# An antibody Fv against a DUF86 domain-containing protein

The target is a DUF86 domain-containing protein from Sphingomonas oligophenolica, possibly one domain of the full protein. Its site is largely helical, with acidic side chains and an arginine set among nonpolar patches and flanking loops.

Target sequence: MSSRRVADRLTDVIDNIDAIARYIGTSTFEDYAADRLRKDATERCLERIIEAVVKIGNEQMSVVDPAFPVERARGLGNMLRHAYEEIDEGLIYNVVVDELPRLRAACAAALAS

Starting antibody Fv: VH: EVQLVESGGGLVQPGKSLKLSCEASGFYFKYADMHWVRQAPGRGLESVAYINSDGSDIKYADAVKGRFTVSRDNAKNLLFLQMNILKSEDTAMYYCARGTSELAYWGQGTMVTVSS VL: DIQMTQSPSSLPASLGDRVTINCQASQDIYHHVNWYQQKPGKAPKLLIYYTAALQDGVPSRFSGSGSGRDSSFTISSLESEDIGSYYCQQSKTRPGTFGPGTKLEIK

Nothing here has been made or tested; all structures and binding effects are predictions. Binder residues carry H: (heavy) or L: (light), target residues have no prefix, and numbering is sequential along each chain. Each step makes one substitution in the incumbent, the best design so far, and only improvements are carried forward.

## The helical face around Pro101

The first step, H:p.Tyr105Glu, replaces a CDR-H3 ring that rests on Val97. It is predicted to be severely damaging. No reliable binding pose emerges, perhaps because a carboxylate covers valine poorly and is repelled by nearby Asp98.

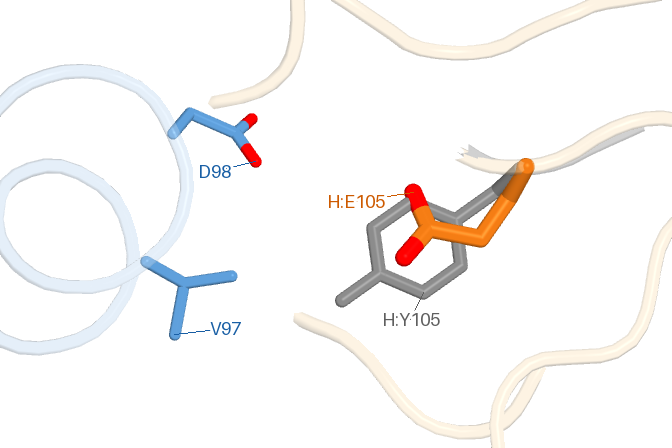
H:p.Tyr105Glu laid onto the earlier pose near Val97 and Asp98, with the old side chain gray, the new one orange and the target blue. In every panel, a dashed line is a polar contact in that particular model; the text follows the consensus of the predictions, so the two can differ.

H:p.Ala104Arg lengthens the adjacent residue, which has no consistent contact with the target. This is computed to be favorable and becomes the incumbent. The arginine lies against Pro101, suggesting that it reaches surface that alanine leaves uncovered.

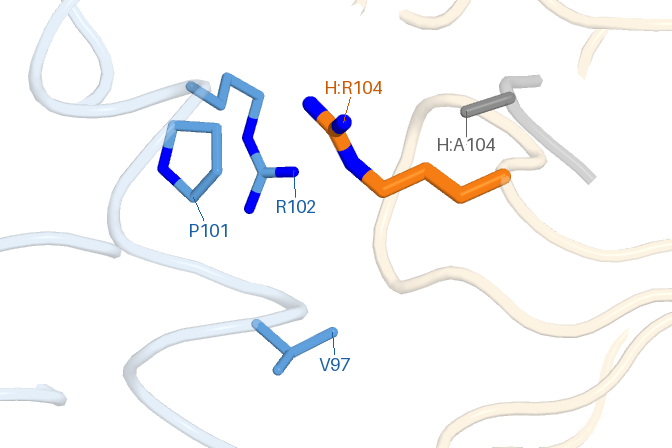
H:p.Ala104Arg with Val97, Pro101 and Arg102.

L:p.Tyr49Ser removes a framework ring lying against Pro101 and Arg102. The change is expected to hurt badly. The complex cannot be placed with confidence; serine is probably too small to support either residue.

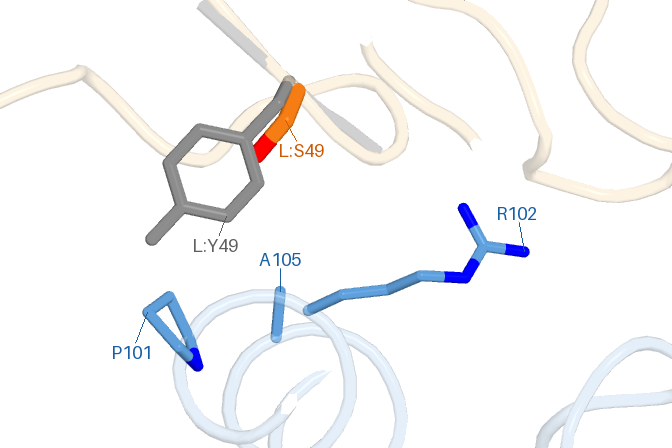
L:p.Tyr49Ser with Pro101, Arg102 and Ala105.

In CDR-H3, H:p.Thr100Leu alters a residue that both touches and hydrogen-bonds to Glu99. The result is computed to be strongly unfavorable. Leucine keeps the touch without the bond, and Arg102 loses its contact with H:Ser101 and its salt bridge to H:Glu102. The small polar threonine may help position the loop.

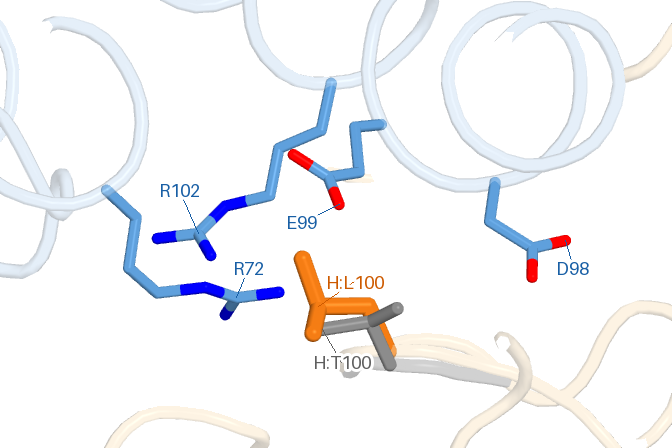
H:p.Thr100Leu with Arg72, Asp98, Glu99 and Arg102.

H:p.Arg104Glu reverses the charge of the side chain on Pro101. It is predicted to be highly damaging. No dependable pose remains, possibly because the acid is unwelcome near Asp98.

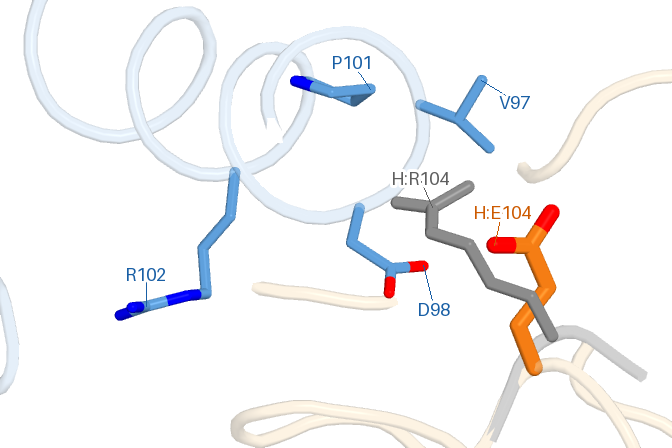
H:p.Arg104Glu with Val97, Asp98, Pro101 and Arg102.

## CDR-H1 and the patch around Gly90

H:p.Tyr31Trp enlarges a ring that hydrogen-bonds to Asp88 and contacts Gly90, Leu91 and Asn94. This step is expected to hurt greatly. Tryptophan retains only Leu91, so it probably cannot fit while directing its donor toward Asp88.

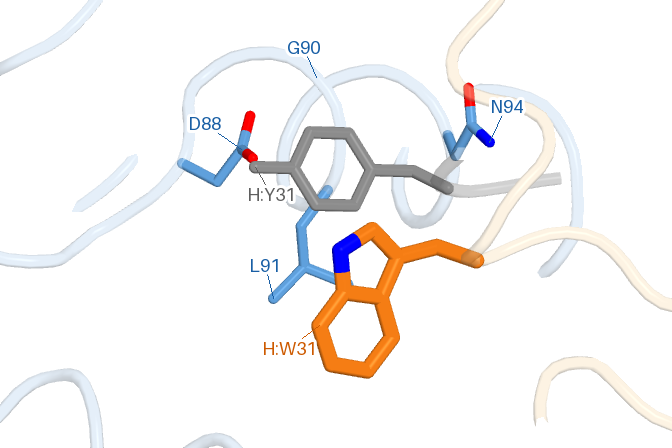
H:p.Tyr31Trp with Asp88, Gly90, Leu91 and Asn94.

H:p.Tyr28Asn puts a small amide in place of a ring lying on Phe29 and Gly90. It is predicted to be tolerated, without gain, so tyrosine stays. Asparagine touches only Gly90, implying that the aromatic pairing with Phe29 contributes little.

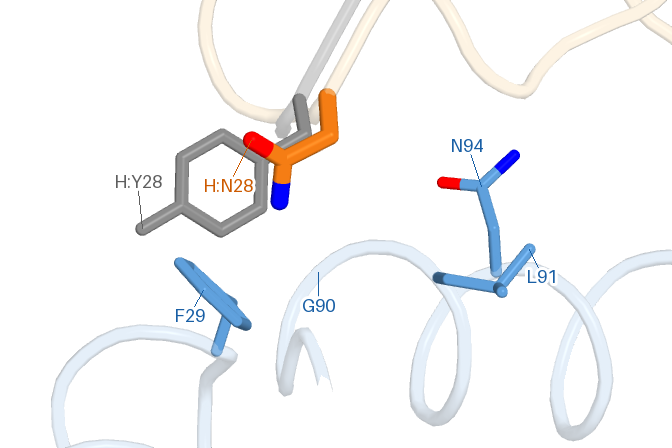
H:p.Tyr28Asn with Phe29, Gly90, Leu91 and Asn94.

## The heavy-chain loops, from Phe29 to Arg102

H:p.Ser101Arg extends a CDR-H3 residue that touches Arg102. The substitution is expected to help, and it joins the incumbent. The new arginine lies against Arg102 despite their like charges, while L:His32 gains contact with Ala67. Guanidinium groups can stack, and nearby H:Glu102 may offset the repulsion.

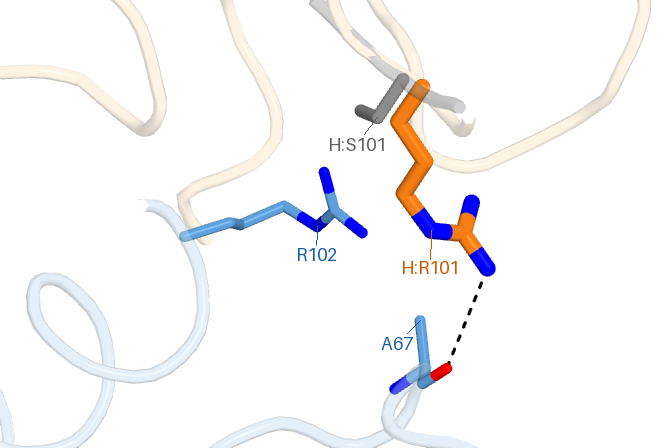
H:p.Ser101Arg with Ala67 and Arg102.

H:p.Tyr28Phe takes the hydroxyl from the residue on Phe29 and Gly90, whose backbone here hydrogen-bonds to Asn94. The effect is computed to be neutral, and the change is not retained. Phenylalanine keeps the packing but not the backbone bond, so neither that bond nor the hydroxyl seems essential.

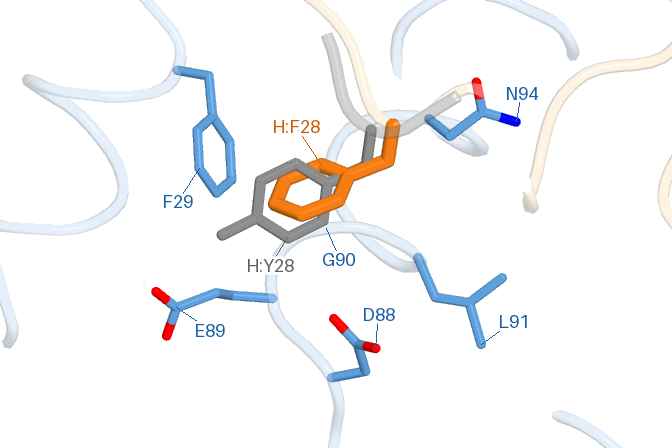
H:p.Tyr28Phe with Phe29, Gly90 and Asn94 among the surrounding residues.

H:p.Arg104Glu returns, now alongside H:Arg101, and replaces the side chain on Pro101. Again it is computed to be strongly unfavorable. The pose is once more uncertain, so the added positive charge in the loop apparently cannot compensate.

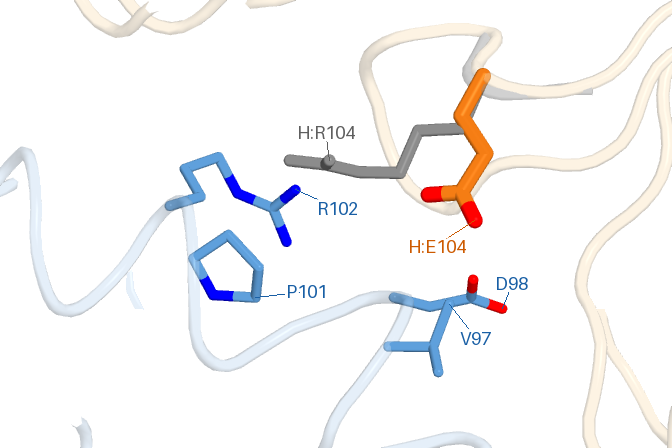
H:p.Arg104Glu laid onto the earlier pose near Val97, Asp98, Pro101 and Arg102.

H:p.Arg101Tyr exchanges the cation beside Arg102 for an aromatic ring. The prediction is that this is very damaging. Tyrosine touches Arg102 and hydrogen-bonds to the Ala67 backbone, but the H:Glu102 salt bridge disappears. L:His32 switches its hydrogen bond from Asp65 to Arg102, and L:Tyr30 leaves Pro66. The ring appears to disrupt more than it adds.

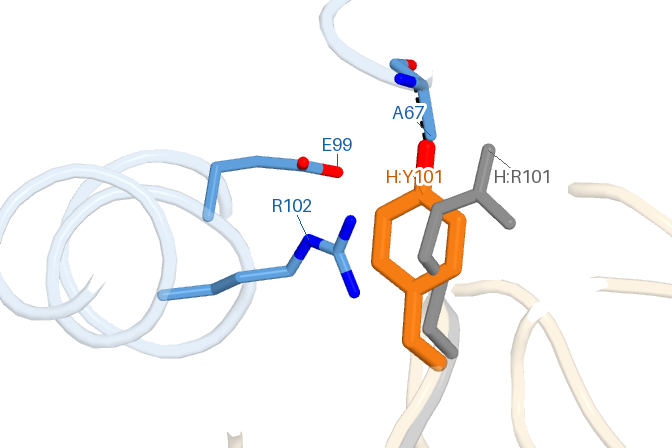
H:p.Arg101Tyr with Ala67, Glu99 and Arg102.

H:p.Arg101Gln places a neutral, flexible side chain at the same contact with Arg102. It is expected to hurt. Glutamine still touches Arg102, but L:His32 leaves Ala67, H:Tyr105 leaves Val97, and H:Tyr28 loses its backbone bond to Asn94. Arginine's reach or flat tip may matter more than relieving repulsion.

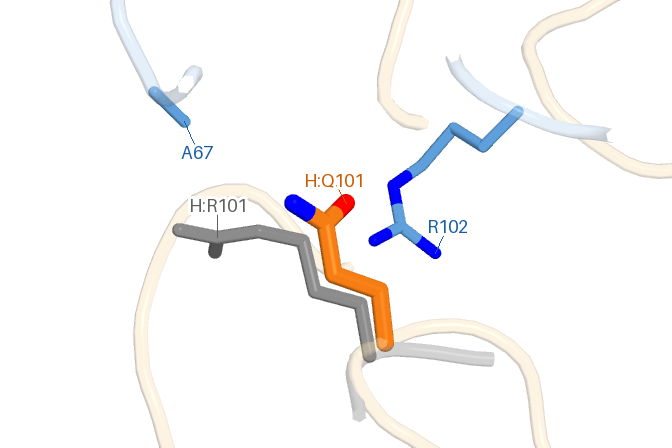
H:p.Arg101Gln with Ala67 and Arg102.

H:p.Tyr28Pro replaces the CDR-H1 residue that covers Phe29 and Gly90 and bonds through its backbone to Asn94. This is predicted to be advantageous and enters the incumbent. Proline gives up the bond, keeps the packing and adds Tyr93. Its compact ring may fit more closely or stiffen the loop in a way that asparagine and the aromatics cannot.

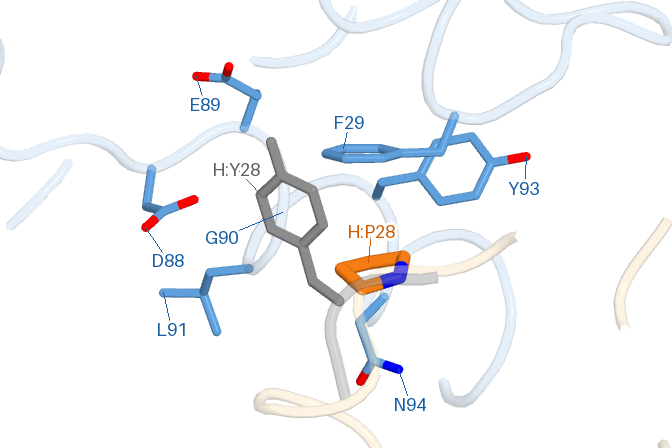
H:p.Tyr28Pro with Phe29, Gly90, Tyr93 and Asn94 among the surrounding residues.

H:p.Arg98Ser removes the CDR-H3 side chain that forms a salt bridge with Asp98. Serine is predicted to be tolerated but no better, and arginine remains. The serine makes no lasting contact; H:Tyr105 leaves Val97 and L:Tyr49 leaves Arg102. In likely compensation, H:Thr100 hydrogen-bonds to Asp98 and H:Lys30 pairs with Asp88.

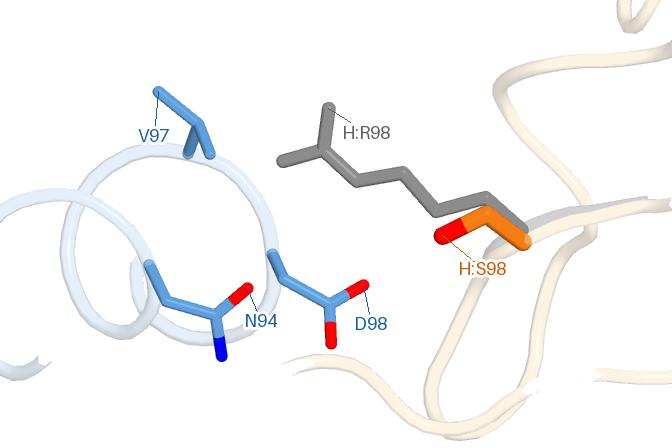
H:p.Arg98Ser with Asn94, Val97 and Asp98.

H:p.Arg101Tyr recurs with H:Pro28 present, again replacing the arginine against Arg102. It is computed to be unfavorable. Tyrosine touches Arg102, but the H:Glu102 salt bridge breaks, and L:His32 abandons Asp65 and Ala67 to bond with Arg102. The repeated pattern suggests that the ring disturbs this polar network.

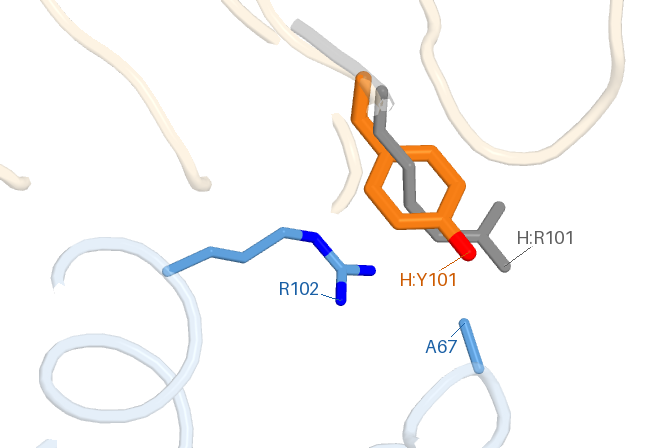
H:p.Arg101Tyr with Ala67 and Arg102.

## Aromatic contacts in CDR-L2 and CDR-H1

L:p.Tyr50Phe deletes the hydroxyl from a CDR-L2 ring touching Asp65, Arg102, Ala105 and Ala106. This is expected neither to help nor to hurt, leaving the incumbent unchanged. Phenylalanine preserves all these contacts, so the ring probably does the work.

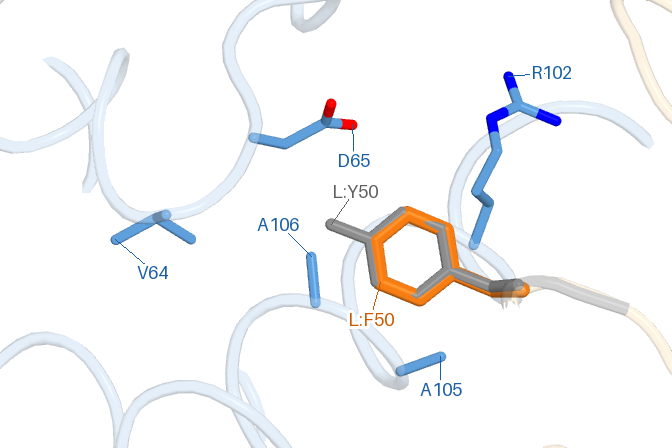
L:p.Tyr50Phe with Val64, Asp65, Arg102, Ala105 and Ala106.

H:p.Tyr31His shrinks the ring that hydrogen-bonds to Asp88 and lies against it, Gly90, Leu91 and Asn94. The step is computed to be neutral and is not adopted. Histidine keeps these interactions and adds a backbone hydrogen bond to Asn94. Unlike tryptophan, it seems compact enough to fit while reaching Asp88.

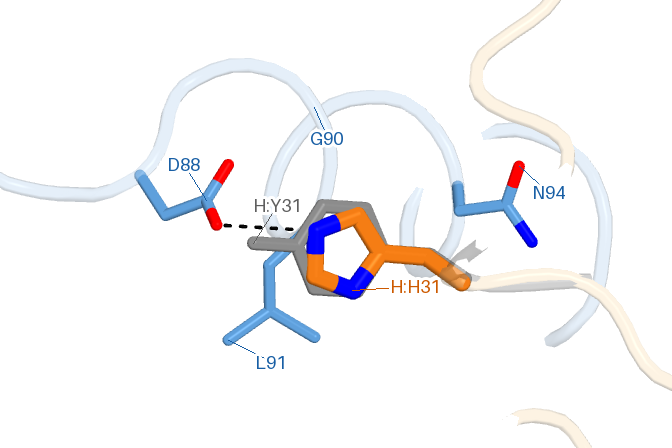
H:p.Tyr31His with Asp88, Gly90, Leu91 and Asn94.

## The interface as a whole

The best design combines H:p.Ala104Arg, H:p.Ser101Arg and H:p.Tyr28Pro. It is computed to be far more favorable than the start, with a confidently modelled interface.

Final antibody Fv: VH: EVQLVESGGGLVQPGKSLKLSCEASGFPFKYADMHWVRQAPGRGLESVAYINSDGSDIKYADAVKGRFTVSRDNAKNLLFLQMNILKSEDTAMYYCARGTRELRYWGQGTMVTVSS VL: DIQMTQSPSSLPASLGDRVTINCQASQDIYHHVNWYQQKPGKAPKLLIYYTAALQDGVPSRFSGSGSGRDSSFTISSLESEDIGSYYCQQSKTRPGTFGPGTKLEIK

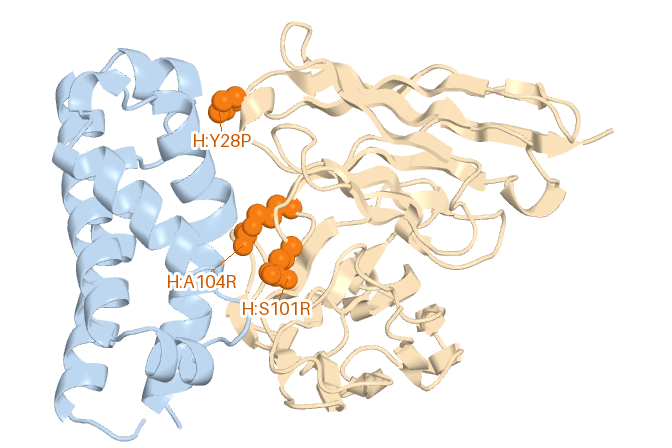
The whole final complex, target pale blue and binder pale orange, with side chains that differ from the start as orange spheres.

The predictions favor covering the helix from Val97 to Ala106 with rings and long side chains: H:Tyr105 on Val97, H:Arg104 on Pro101, and L:Tyr49 across Pro101 and Arg102. Tyrosine and phenylalanine serve equally at L:50. Polar support comes from H:Thr100 bonding to Glu99, H:Glu102 pairing with Arg102, and L:His32 bonding to Asp65. Arginine is preferred at H:101 despite the like charge of Arg102, while the salt bridge from H:Arg98 appears replaceable.

Around Gly90, the predictions favor proline at H:28 and, at H:31, a single ring able to hydrogen-bond to Asp88. They argue against glutamate at H:104 or H:105, serine at L:49, leucine at H:100, tryptophan at H:31, and tyrosine or glutamine at H:101.